A tryptophan on one helix of a bacterial MarR-family DNA-binding transcriptional regulator marks the site considered here, a patch of alanines, leucines and other nonpolar residues bordered by charged ones.

The target sequence: MWKELFQKYDCDTIHRKQAIFSSIFVLQNRMQTAGEKLQTEISMKQWLLLAMTESCQEPRTLTNIGNLMGCSRQNVKKLAISLEKKGFVRLVLGGNNSVYIELTEEVARYAKKIGERHTKALNLLFEDFSEEEIKQLFSLYSKLHAGVERVENYAKEVD

The starting design, a 78-residue minibinder: MKRKYITKEEAEKMRELIEELKKRNPDLPPWVDWFFFFFGGGPGSNLRVVIAFLKLLAEELPEEDAEEVRKFIEELEQ

Backbone model:
């Protein structure tokens, strides 16, 4: 169904842009739904929070991690409180009402537990891609990230 | 006071160790690479998580290689 619909837009550059833009939202939803079935103890968004916390430059505050995830400080806090109850993080109160997220050793145990499933899923996702196609897609995806930033800045201007 | 994160030098040493272990052990399970991409290997990685990962990695290795990993863990714990 989506393959056939997507092919319908493969007729010129404007329609391809529209299809790619719409696919950002559709693919996110589909992968999140499928990914929930691969997780055993936490949600896909909670897994993303753990990854972004590790990747975040100091300070690892709710706000800074939210900026990486594209979501609000309040949403990060809700995810983090749930993760803390499960033992994956500690919430640490700092100065000036800052809240920091620290990962615990449970992250390593859990990553090992689900690693084979996630590796299989990743290989299936890119099964029909060559190494060169992956390199090209990575480069183009980086351009999309920059484009998203320009749209975000425009949205602030017209708000 | 116990530190929370690995240093740049420690991250470089760990990366070199992991690459050598992968050369000697081409059959390492896929979760090793998966973890490394998300939670280990760079400056600022959480020390407790890195140590936990290295302990799990040592379980997958022949004893000679596992001992190398345990020695590196001891260095991190100083």
């Amino acid at each position: 169904m989506w393959k056939e619909l997507f092919q319908k837009y493969d007729c010129d550059t404007i329609h391809r842009k529209q299809a790619i833009f719409s696919s950002i939202f559709v693919l996110q939803n589909r992968m999140q739904t499928a990914g929930e079935k691969l997780q055993t103890e936490i949600s896909m968004k909670q897994w993303l929070l753990l990854a972004m916390t590790e990747s975040c430059q100091e300070p690892r505050t709710l706000t800074n991690i939210g900026n990486l995830m594209g979501c609000s400080r309040q949403n990060v806090k809700k995810l983090a409180i749930s993760l803390e109850k499960k033992g994956f993080v500690r919430l640490v109160l700092g100065g000036n009402n800052s809240v920091y997220i620290e990962l615990t050793e449970e992250v390593a145990r859990y990553a090992k537990k689900i690693g084979e499933r996630h590796t299989k899923a990743l290989n299936l996702l890119f099964e029909d891609f060559s190494e060169e196609e992956i390199k090209q897609l990575f480069s183009l995806y980086s351009k999309l990230h920059a484009g998203v930033e320009r749209v975000e800045n425009y949205a602030k201007e017209v708000d | 006071m116990k530190r929370k994160y690995i240093t740049k030098e420690e991250a470089e040493k760990m990366r070199e160790l992991i690459e050598e272990l992968k050369k000697r052990n081409p059959d390492l399970p896929p979760w090793v690479d998966w973890f490394f991409f998300f939670f280990g290997g760079g400056p600022g990685s959480n020390l407790r998580v890195v140590i936990a990962f290295l302990k799990l990695l040592a379980e997958e290795l022949p004893e000679e290689d596992a001992e190398e990993v345990r020695k590196f863990i001891e260095e991190l714990e100083q």

Every structure and binding effect below is a computational estimate, plausible but never measured. The binder meets the target through its second and third helices, the loop between them and a stretch near its N-terminus. Each design is built on, and compared with, the best so far, called the current lead.

Binder Tyr5 lies against target Glu58 and Arg60, Phe38 against target Ala51, and Ala52 against target Glu105, while Phe39 sits among target Trp47, Leu50, Ala51, Glu54, Leu103, Val107 and Ala111. What's the binding verdict on Y5R/F38M/F39M/A52V?

Prediction: Unfavorable, with weaker binding. Binder Arg5 forms a salt bridge with target Glu58, but Met38 hardly reaches the target and Met39 keeps only target Trp47, Leu50 and Ala51. Lost aromatic packing may be the cost, though no substitution is isolated.

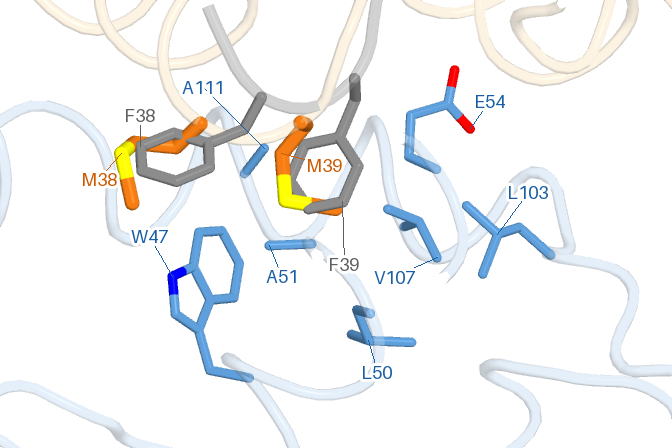
F39M and F38M near target Trp47, Ala51 and Leu103, with old side chains gray, new ones orange and target residues blue. In every panel, a dashed line is a polar contact in that particular model; a bond that most other predictions lack is treated as absent in the text.

Binder Phe38 rests on target Ala51. Is there any binding benefit from F38Y?

Prediction: No benefit, no harm. Tyr38 touches target Trp47 as well as Ala51, so the hydroxyl seems tolerated, but an added contact need not add affinity. The starting design remains the current lead.

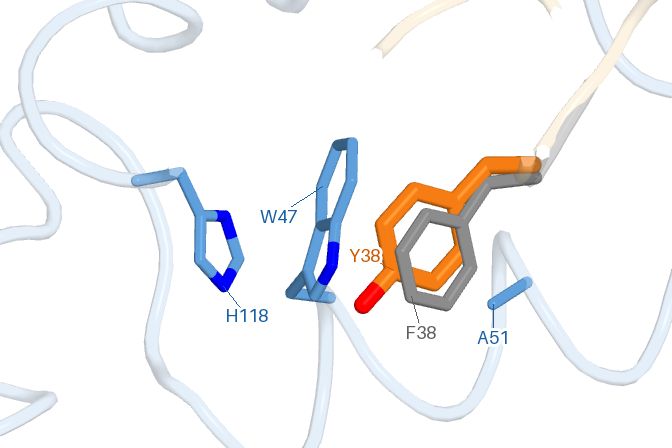
F38Y beside target Trp47, Ala51 and His118.

Binder Glu60, in the third helix, makes a salt bridge with target Lys112. Does the E60L variant bind less well than the current lead?

Prediction: Yes, less well. Leu60 cannot be placed reliably, so its contacts are unknown. Leucine has no charge to pair with lysine, which is the likely explanation.

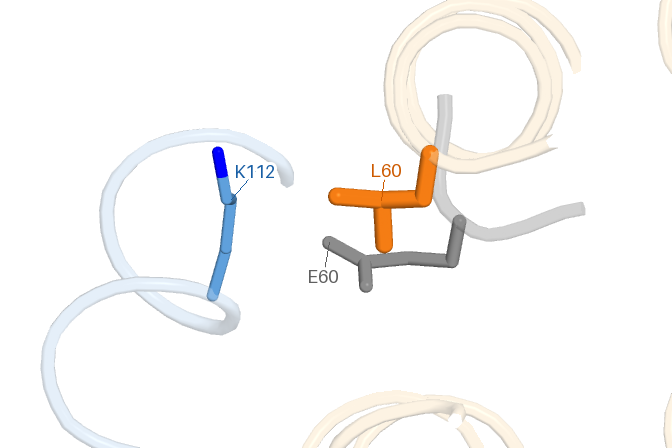
E60L with target Lys112.

In the binder's loop, Ser45 hydrogen-bonds to target Glu54, and Asn46 to target Glu54 and Leu103. Further along, Arg48 lies near the like-charged target Arg90, and Phe53 grazes target Ala108. Does S45Y/N46W/R48D/F53I reduce affinity?

Prediction: Yes, it reduces it greatly. No dependable bound arrangement emerges. Bulky rings may disrupt the loop's hydrogen bonding, but the blame cannot be assigned.

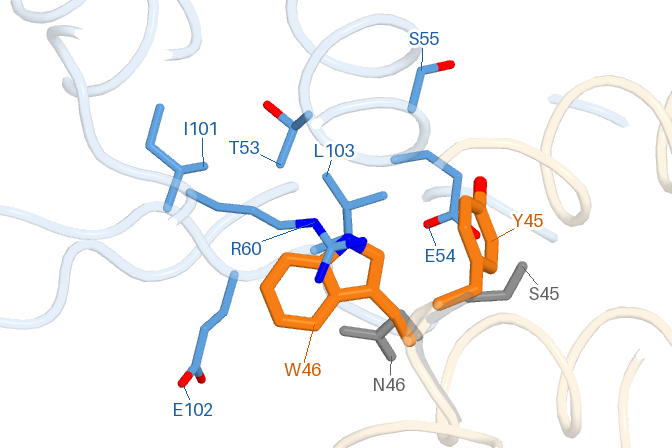
N46W and S45Y, overlaid on the earlier design's pose, near target Glu54, Arg60 and Leu103.

Binder Lys4 forms a salt bridge with target Glu102, Phe38 touches target Ala51, and Ser45 bonds to target Glu54. Suppose K4Q/F38Y/S45T were introduced. What would happen to binding?

Prediction: It would probably weaken. Gln4 offers target Glu102 a neutral hydrogen bond, Thr45 keeps the bond to target Glu54, and binder Asn46 stops packing against target Leu103. Since F38Y alone is neutral, suspicion falls on the lost charge pair or a disturbed loop.

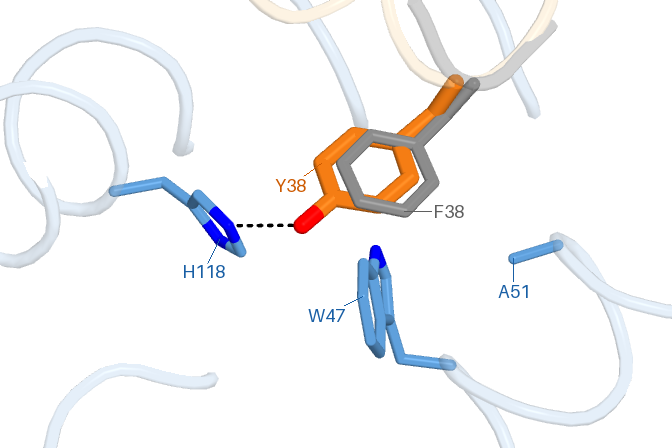
F38Y with target Trp47, Ala51 and His118.

Binder Ile6 makes no lasting target contact, while Phe38 and Ser45 still meet target Ala51 and Glu54, respectively. What's the verdict on I6L/F38Y/S45R?

Prediction: Favorable, with stronger binding. Arg45 lies along target Glu54 and hydrogen-bonds to its backbone, Tyr38 touches target Trp47 and Ala51, and Leu6 stays out of the interface. Arginine's long, hydrogen-bonding side chain may suit this spot, but it is not tested alone. All three substitutions pass into the current lead.

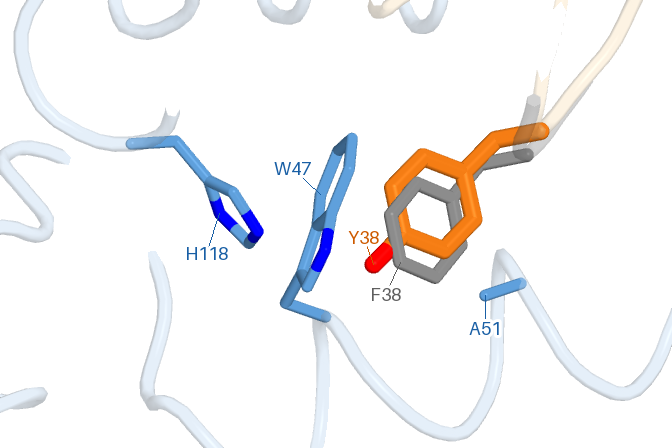
F38Y shown against target Trp47, Ala51 and His118.

Binder Phe39, in the second helix, now nestles among target Leu50, Ala51, Glu54, Leu103 and Val107. Is there any benefit from F39K?

Prediction: None, it's a liability. Lys39 only brushes target Ser55, and binder Trp34 and Phe35 also lose some packing. A flexible, charged side chain presumably cannot replace a ring in this mostly nonpolar pocket.

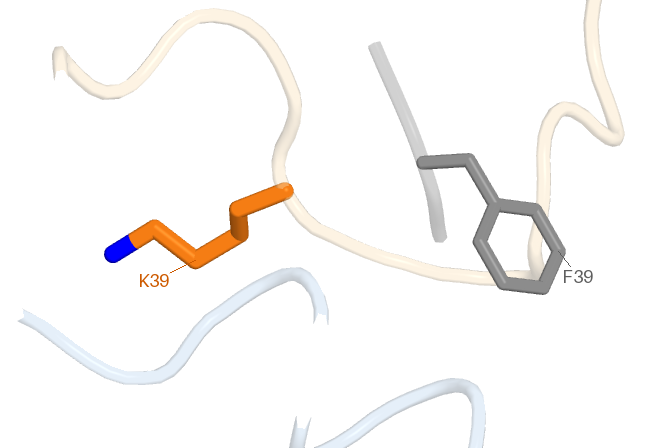
F39K, with the old binder overlaid on the new pose and no target residue near enough to draw.

Binder Tyr38 touches target Trp47 and Ala51, the Gly44 backbone bonds to target Arg60, and Arg48 leans on target Glu105 near target Arg90. Does Y38T/G44E/R48Y bind less well than the current lead?

Prediction: Yes, less well. Glu44 preserves the backbone bond, but Thr38 and Tyr48 make only glancing contact. Lost packing may outweigh any relief from removing a positive charge near target Arg90.

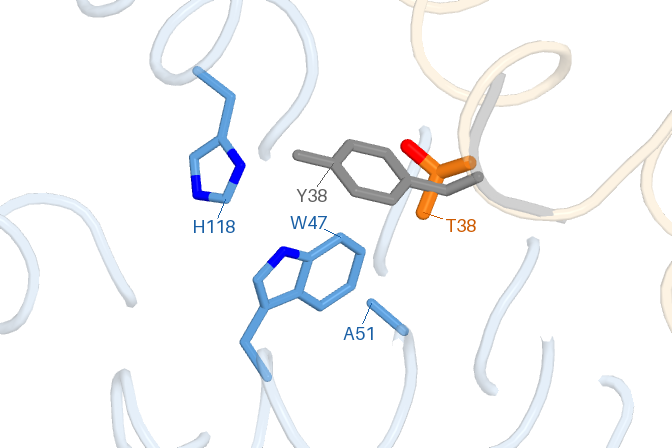
Y38T near target Trp47, Ala51 and His118.

Binder Tyr5 contacts target Glu58, Trp31 covers target Lys112 and Gly115, Arg45 holds target Glu54, and Glu60 pairs with target Lys112. Does Y5F/W31Y/R45V/E60Y reduce affinity?

Prediction: Yes, sharply. The new side chains have no trustworthy placement, so contacts cannot explain the result. Altering several separate anchoring points at once may be too much.

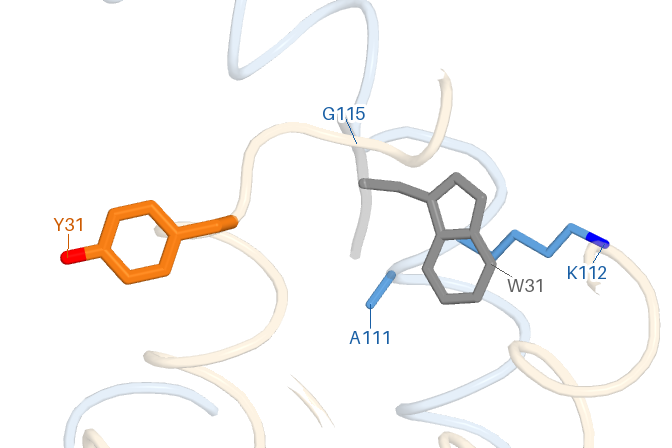
W31Y, overlaid on the earlier design's pose, with target Ala111, Lys112 and Gly115.

Binder Gly44, Arg45 and Glu60 make polar contacts with target Arg60, Glu54 and Lys112, respectively. Suppose G44N/R45L/E60Q were introduced. How would binding respond?

Prediction: It would probably weaken. Asn44 retains the backbone bond, but Leu45 scarcely meets target Glu54 and Gln60 scarcely meets target Lys112. This fits a role for the two charged binder side chains, without separating their effects.

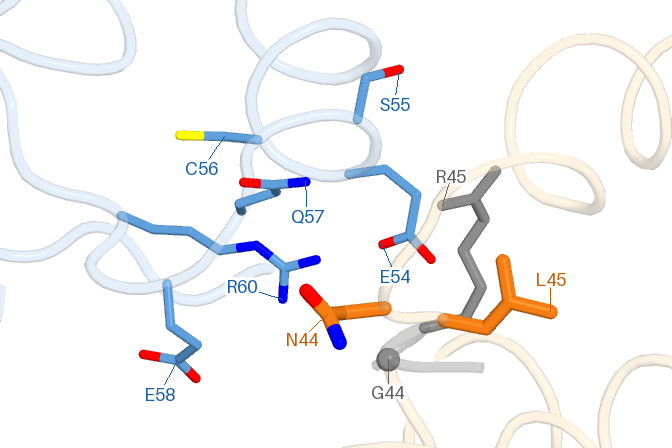
G44N and R45L near target Glu54, Glu58 and Arg60.

Binder Arg45 holds target Glu54. On the third helix, Arg48 and Ala52 touch target Glu105, and Leu56 touches target Ala108 and Lys112. What's the verdict on R45Q/R48I/A52I/L56F?

Prediction: Very unfavorable, with much weaker binding. The bound geometry is too uncertain to read. Larger side chains at binder positions 52 and 56 could crowd the facing target helix, but that is conjecture.

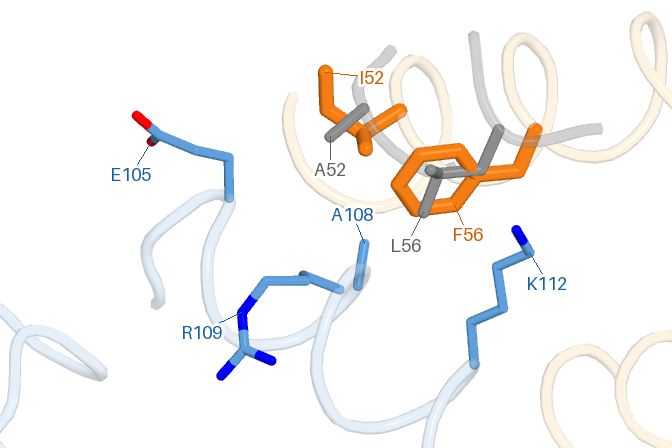
L56F and A52I with target Glu105, Ala108, Arg109 and Lys112.

Binder Trp31 covers target Lys112 and Gly115, Phe39 fills the nonpolar pocket, and Asn46 bonds to target Glu54 and Leu103. Does W31F/F39L/N46Y bring any benefit?

Prediction: None, it's a liability. Tyr46 spreads across target Thr53, Glu54, Arg60, Glu102 and Leu103, yet Phe31 loses target Gly115, Leu39 only skims the pocket, and binder Phe35 loses its packing on target Ala108 and Ala111. Gains in the loop apparently fail to offset a loosened second helix.

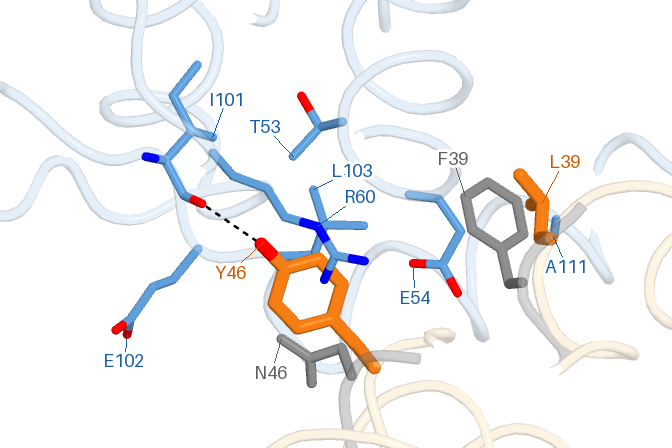
N46Y and F39L near target Glu54, Ile101, Leu103 and Ala111.

Binder Trp34, in the second helix, presses against target Trp47, Ala111, Ile114, Gly115 and His118. Does the W34Y variant bind less well than the current lead?

Prediction: No, it binds far better. Tyr34 keeps most of that packing and forms hydrogen bonds with target Trp47 and His118. Both have ring nitrogens, so a smaller ring tipped with a hydroxyl probably matches the polar and nonpolar parts of this site together. W34Y is carried forward.

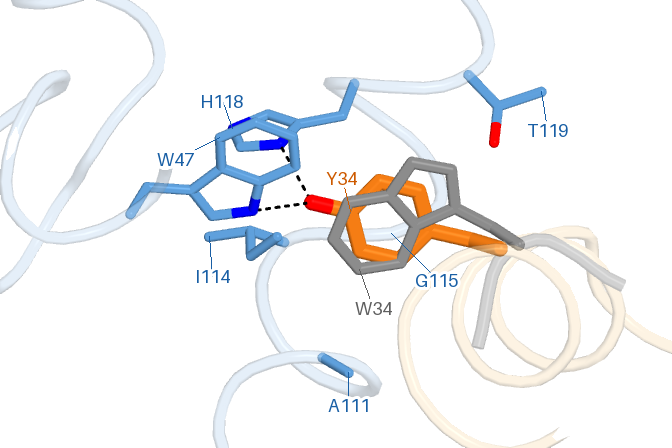
W34Y among target Trp47, Ala111, Ile114, Gly115 and His118.

Binder Pro30, early in the second helix, touches target Glu116 and Thr119, whereas binder Met14, Phe36 and Gly42 have no persistent target contact. Does M14L/P30G/F36M/G42R reduce affinity?

Prediction: No, it raises it. The Gly30 backbone hydrogen-bonds to target Glu116, and the other three stay off the interface. Glycine has the backbone NH that proline lacks, a plausible explanation, though indirect effects of the others remain possible. All four join the current lead.

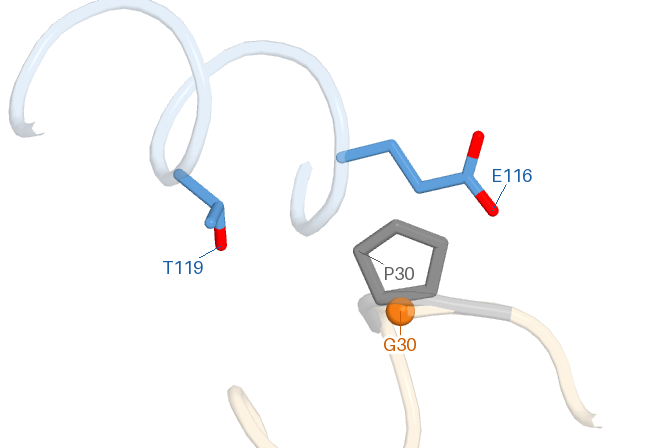
P30G beside target Glu116 and Thr119.

Binder Phe39 now contacts target Leu50, Glu54, Leu103 and Val107. Suppose F39L were introduced alone. What would happen to binding?

Prediction: It would probably weaken. Leu39 retains only target Val107. Being nonpolar seems insufficient here, as the pocket appears to need the reach and breadth of the ring.

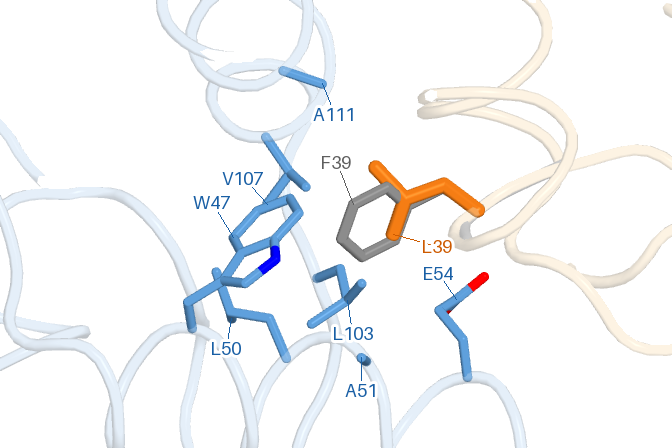
F39L among target Leu50, Glu54, Leu103 and Val107.

Binder Glu59, in the third helix, only grazes target Lys112. What's the verdict on E59D?

Prediction: Indifferent, with no real change. The shorter Asp59 has no stable target contact, but there is probably little to lose, unlike at neighboring binder Glu60. The substitution is not kept.

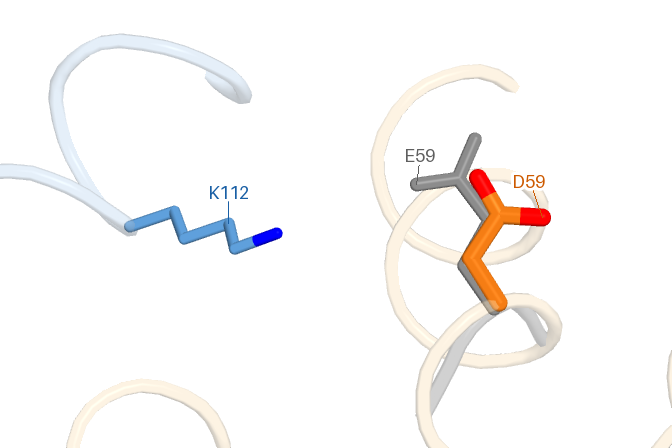
E59D with target Lys112.

Binder Phe35 rests on target Ala108 and Ala111, Tyr38 on target Trp47, Phe39 in its pocket, and Arg48 on target Glu105. Is there any benefit from F35Q/Y38W/F39L/R48Q?

Prediction: None, it's a severe liability. Gln35 bonds to the backbone of target Ala108 and Gln48 to target Arg90, but Trp38 trades target Trp47 for Ala51, and Leu39 again keeps only target Val107. F39L is harmful alone, and changing the neighboring rings may deepen the loss despite the new hydrogen bonds.

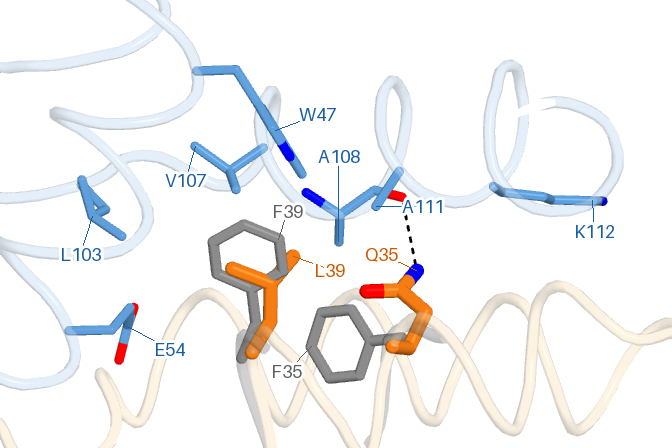
F39L and F35Q near target Leu103, Val107, Ala108 and Ala111.

The best design overall carries I6L/M14L/P30G/W34Y/F36M/F38Y/G42R/S45R. It is predicted to bind far better than the starting design, and its interface is modelled with confidence.

Its sequence: MKRKYLTKEEAEKLRELIEELKKRNPDLPGWVDYFMFYFGGRPGRNLRVVIAFLKLLAEELPEEDAEEVRKFIEELEQ

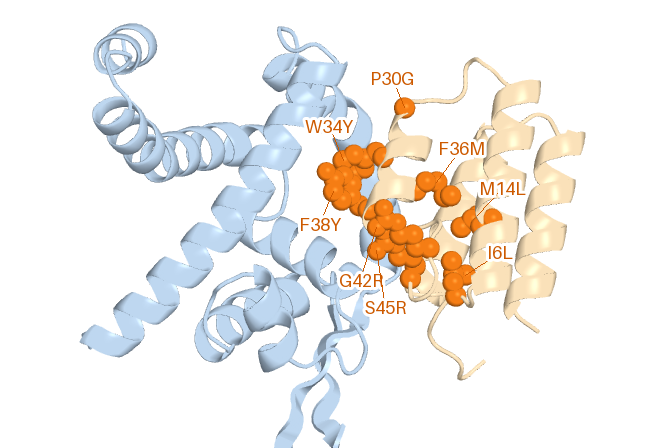
The whole final complex, with the target pale blue, the binder pale orange and side chains that differ from the start as orange spheres.

Against this target, the predictions favor an aromatic face on the binder's second helix. The clearest preferences are tyrosine at position 34, hydrogen-bonding to target Trp47 and His118, and phenylalanine at 39, filling the pocket of target Leu50, Leu103 and Val107. Binder Trp31 and Phe35 complete the face, although neither is tested alone, and position 38 accepts phenylalanine or tyrosine.

Around that face, the predictions favor polar partners for the target's charges, most clearly binder Glu60 opposite target Lys112. Evidence from combined substitutions also points to binder Lys4 for target Glu102, Arg45 for target Glu54, Asn46 for the backbone of target Leu103, and Gly30 for target Glu116.

They disfavor lysine or leucine at binder position 39 and loss of the negative charge at 60. More tentatively, they warn against bulky rings at 45 and 46 and larger side chains at 52 and 56. In these models, new contacts at the rim never make up for a poorly filled pocket.